Mutating a minibinder against a cyclophilin TM1367-like protein

The target was a cyclophilin TM1367-like domain-containing protein from unclassified Pelagibacteraceae.

Target sequence: MSILIKCIYFVIMKLLVNNKTIDISLLDTKTAHIISKSIEFSSLISTWGDEIYFKTPIKGIKLEENARDTMEFGEIAYWVEGNSIAIGFGKTPASINKEIRLVSKVNIWAKFDTKNNNIDFFKSIQEGSLIKLIN

Starting binder sequence: NQEEEEEVLSLEEFIKKMEKIMKAAMERMMRRMERLLEESQNMTEEEQEEMMEAFIEEIEQFLLKLMSFYQRYEERRRRRQQ

All structures and binding outcomes here were predicted computationally, and none was measured.

Once I21V and R32V were introduced, the minibinder was predicted to bind far more weakly. On its first helix, V21 still met the target's W48 and P93, but V32 lost the arginine's contact with target E127 and G128. Binder F69 also slipped off target V103. Valine may have filled the space beside W48 less well than isoleucine, although either mutation could have been responsible.

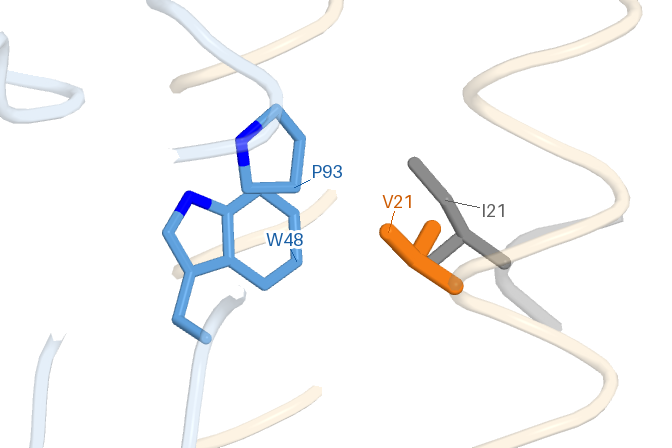
I21V beside target W48 and P93, with the old side chain gray, the new one orange and target residues blue. In every panel, a dashed line is a polar contact in that particular model; the text follows the consensus of the predictions, so the two can differ.

Judged against the parent sequence, still the starting design, R32V with E38D diminished predicted binding. V32 reached target E127 but not G128, binder E58 left target L44, and position 38 made no lasting contact either way. The milder loss suggested that I21V had contributed to the previous one.

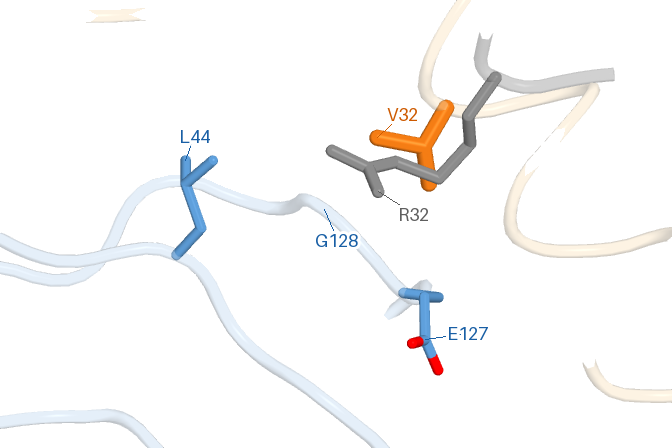
R32V with target L44, E127 and G128.

E7R with A54F made modelled binding weaker. Binder loop residue 7 lost its glancing contact with target I96, while F54, on the second helix, settled against target L44, which alanine had only grazed. That added hydrophobic contact left the loss unexplained.

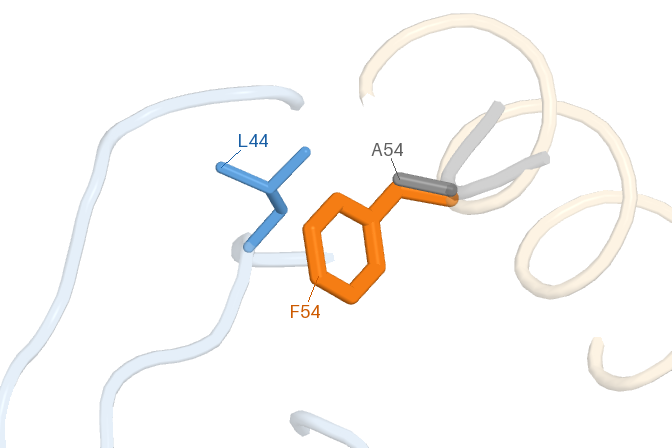
A54F beside target L44.

With I21P and F62I in place, the binder was expected to be far weaker. Binder I21 and F62 had both rested against target W48, and the mutant could not be placed reliably on the target. Proline probably disturbed the first helix, since it lacks a backbone amide hydrogen, while isoleucine removed an aromatic partner for the tryptophan.

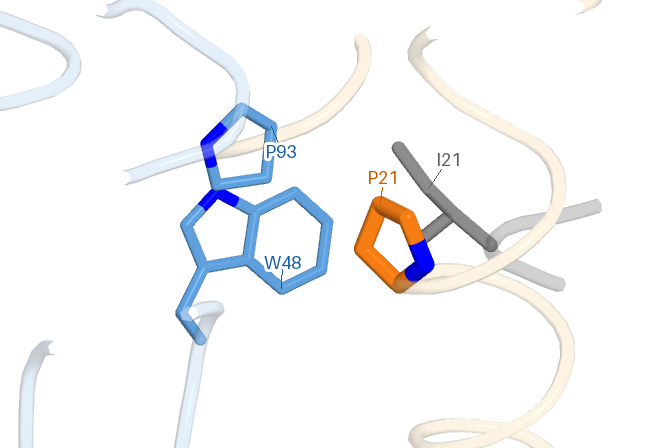
I21P with target W48 and P93.

Relative to the parent sequence, I21F with R76F greatly reduced predicted binding, and no dependable pose emerged. Binder R76 had merely brushed target I96, so the likelier culprit was position 21, where a rigid ring may have been too bulky beside target W48 and P93.

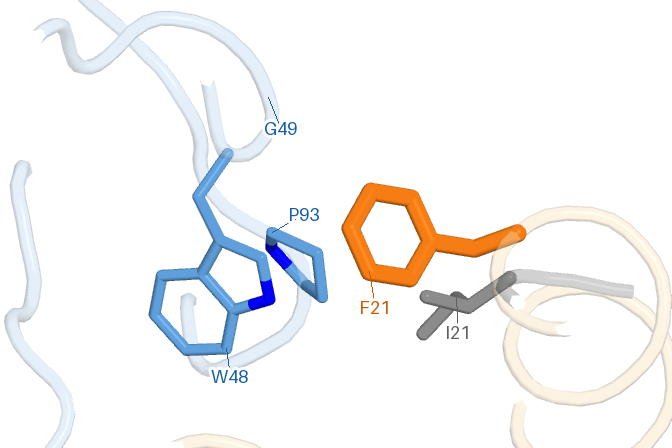
I21F with target W48, G49 and P93.

E3F with R72N weakened computed binding. F3 removed a like-charge pairing with target E99, which should have been harmless. On the second helix, however, R72 had formed a salt bridge to target D69 and lain along target R101 despite their shared charge. The shorter, neutral asparagine only skimmed target D69 and V103, so the lost bridge was a plausible cause.

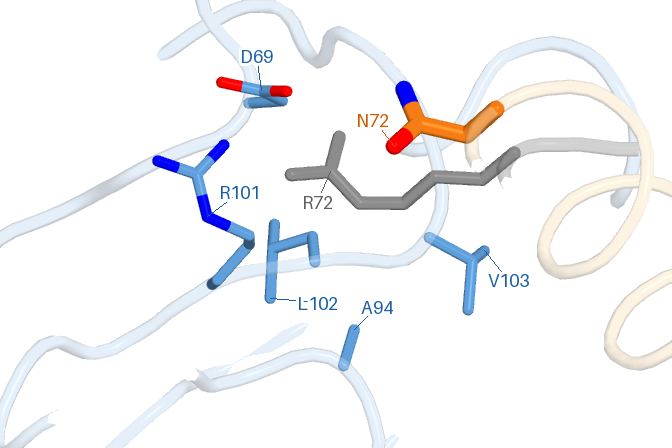
R72N with target D69, A94, R101, L102 and V103.

Once E7L, K17D, A54N and F62M were introduced, predicted binding fell sharply and the pose became uncertain. Binder K17 had hydrogen-bonded to the backbone of target P93, and a short carboxylate cannot stand in for a lysine donor. Methionine also replaced the binder ring against target W48. Positions 7 and 54 had been peripheral, but the effects could not be separated.

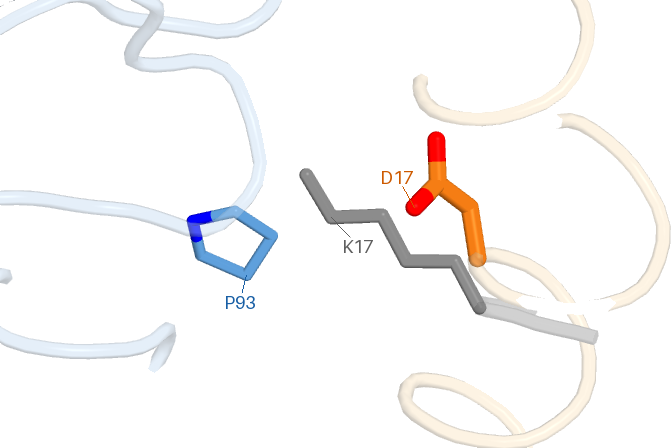
K17D near target P93, with the mutant laid onto the earlier design's pose.

Against the parent sequence, E7R with E58K left predicted binding about the same. K58, on the second helix, kept its contact with target L44 and added hydrogen bonds to target S46 and the I45 backbone, plus a salt bridge to E127. Meanwhile binder R32 left E127 and R7 lost touch with target I96, so gains and losses may have cancelled. The mutations were not kept.

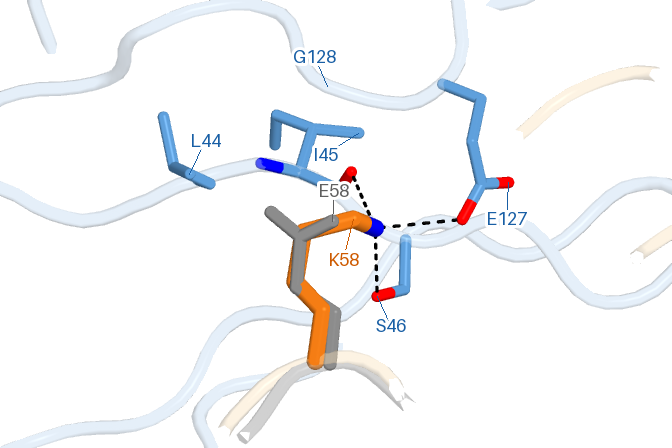
E58K with target L44, I45, S46, E127 and G128.

E7A, I21Q, Q61E and L64F together made modelled binding far weaker, with no trustworthy pose. Glutamine put a polar group against the target's hydrophobic W48 and P93. Binder Q61 had hydrogen-bonded to target S84 and the G82 backbone, and L64 had lain against target W79 and E81. Added negative charge and bulk near E81 could have compounded the change at 21.

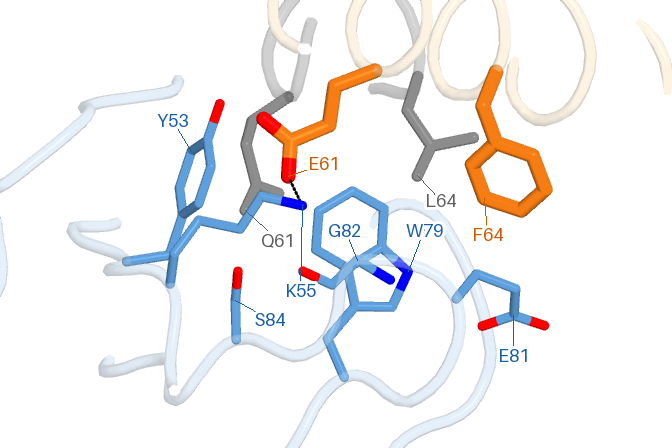
Q61E and L64F with target Y53, K55, W79, E81, G82 and S84.

With E6Q, E58D, F62A and F69K, the binder became far weaker in the prediction and could not be docked convincingly. Binder F62 had touched target W48, and F69 had covered W48, P93, A94 and V103. Stripping one ring and replacing the other with a charge probably dismantled this hydrophobic cluster, though the other mutations may have contributed.

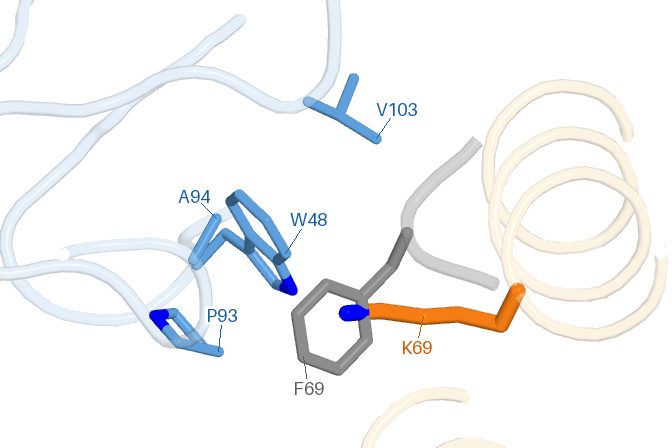
F69K with target W48, P93, A94 and V103.

Compared with the parent sequence, R28K, R32V, S68Q and Q71E together improved predicted binding. On the second helix, S68 had touched only target V103, whereas the longer Q68 also lay against W79 and E81 and hydrogen-bonded to W79 and S104. Binder K28 traded the salt bridge with target E127 for a hydrogen bond to T47, V32 met both E127 and G128, and E71 made no stable contact. The glutamine's reach was an appealing explanation, though never isolated. This mutant became the parent sequence.

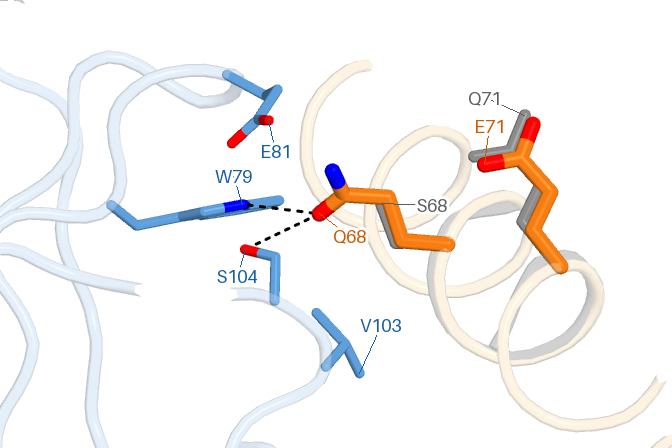
S68Q and Q71E with target W79, E81, V103 and S104.

Q68E with R72A made computed binding far weaker. Binder E68 kept the hydrogen bonds to target W79 and S104 but brought a negative charge close to E81, while A72 gave up the salt bridge to target D69. Both changes seemed ill suited to these acidic neighbors, and the second echoed R72N.

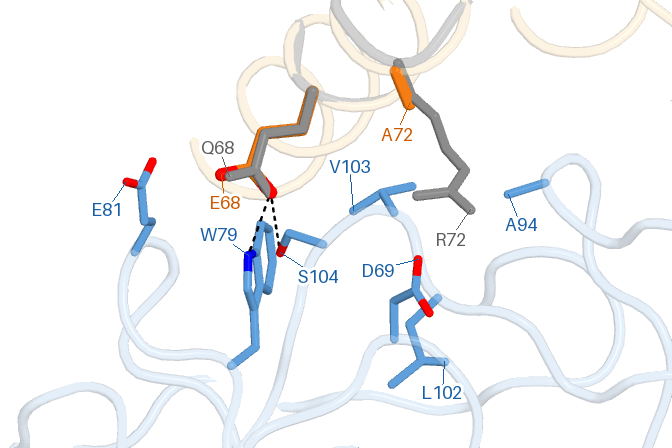
Q68E and R72A with target D69, W79, E81, A94, L102, V103 and S104.

Once E7K and E57I were introduced, the binder was predicted to be weaker. K7 gained contact with target I96, and I57, like the glutamate before it, only grazed target K55. Farther away, binder K28 lost its bond to target T47, and V32 left E127 and G128. Removing an acid near K55 may have mattered, but the local contacts offered no clear explanation.

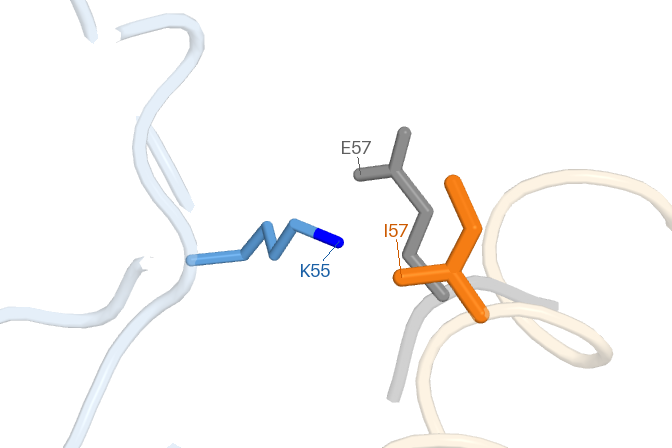
E57I beside target K55.

Judged against the parent sequence, Q61S with L64I enhanced modelled binding. Binder I64 preserved the contacts with target W79 and E81. S61 surrendered the glutamine's hydrogen bonds to target G82 and S84 and only brushed Y53 and K55. The contacts did not account for the gain, although a smaller residue might have let the helix seat more comfortably. Both mutations were carried forward.

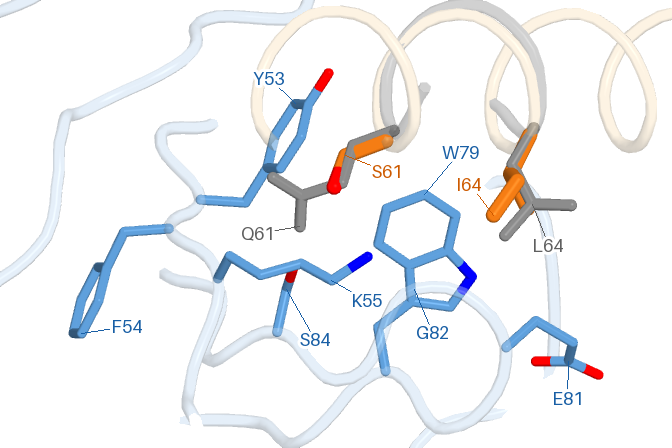
Q61S and L64I with target Y53, F54, K55, W79, E81, G82 and S84.

E6D with E58D made predicted binding weaker. Each mutation shortened a binder side chain while keeping its charge. D6 drew back from target I96, and D58 lost the hydrogen bond to target S46, only skimming L44. Binder V32 and A54 also left target G128 and L44, respectively, so this edge of the interface may have loosened.

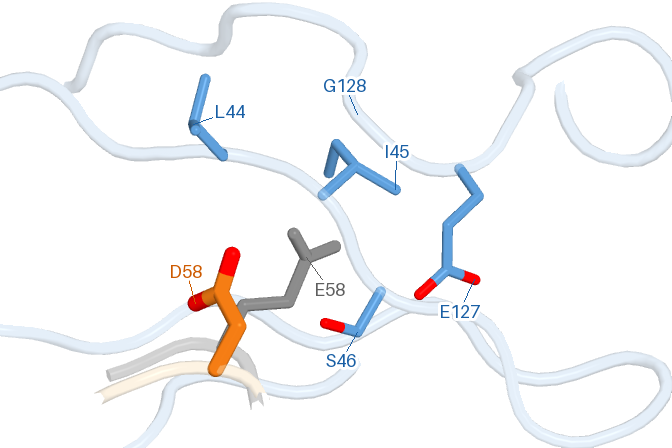
E58D with target L44, I45, S46, E127 and G128.

With M29K and E58S introduced, the binder became tighter in the prediction. On the first helix, M29 had made no lasting contact, but K29 hydrogen-bonded to target S46 and formed a salt bridge with E127. S58 withdrew an acid from near E127 and only brushed S46, while binder K28 lost its bond to target T47. The lysine apparently took over the glutamate's hydrogen bond with a more suitable charge, though neither mutation was tested alone. Both were kept.

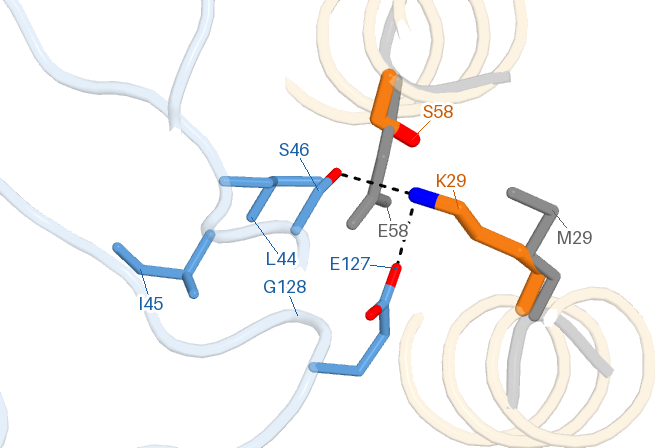
E58S and M29K with target L44, I45, S46, E127 and G128.

That mutant was the best of the run, with a confidently modelled interface and far stronger predicted binding than the starting design. It carried R28K, M29K, R32V, E58S, Q61S, L64I, S68Q and Q71E.

Final binder sequence: NQEEEEEVLSLEEFIKKMEKIMKAAMEKKMRVMERLLEESQNMTEEEQEEMMEAFIESIESFLIKLMQFYERYEERRRRRQQ

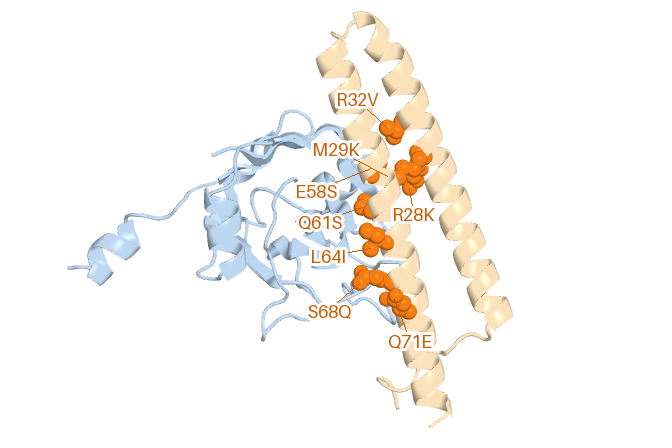
The final complex, with the target pale blue, the binder pale orange and side chains that differ from the start as orange spheres.

The predictions favored a hydrophobic center around target W48, P93 and V103, supplied by binder I21, F62, L66 and F69. Every mutant that altered 21, 62 or 69 fared far worse, albeit always alongside other changes. Binder K65, never varied, lay among the target's aromatic rings and paired with E51, while K17 bonded to the P93 backbone.

Around that center, the predictions favored positive binder residues at 29 and 72, facing target E127 and D69, a neutral glutamine at 68 reaching target W79 and S104, small serines at 58 and 61, and an aliphatic residue at 64. They argued against reshaping the hydrophobic center, shortening R72, or placing acids near target E81 and E127. Extra contacts alone did not reliably improve predicted binding.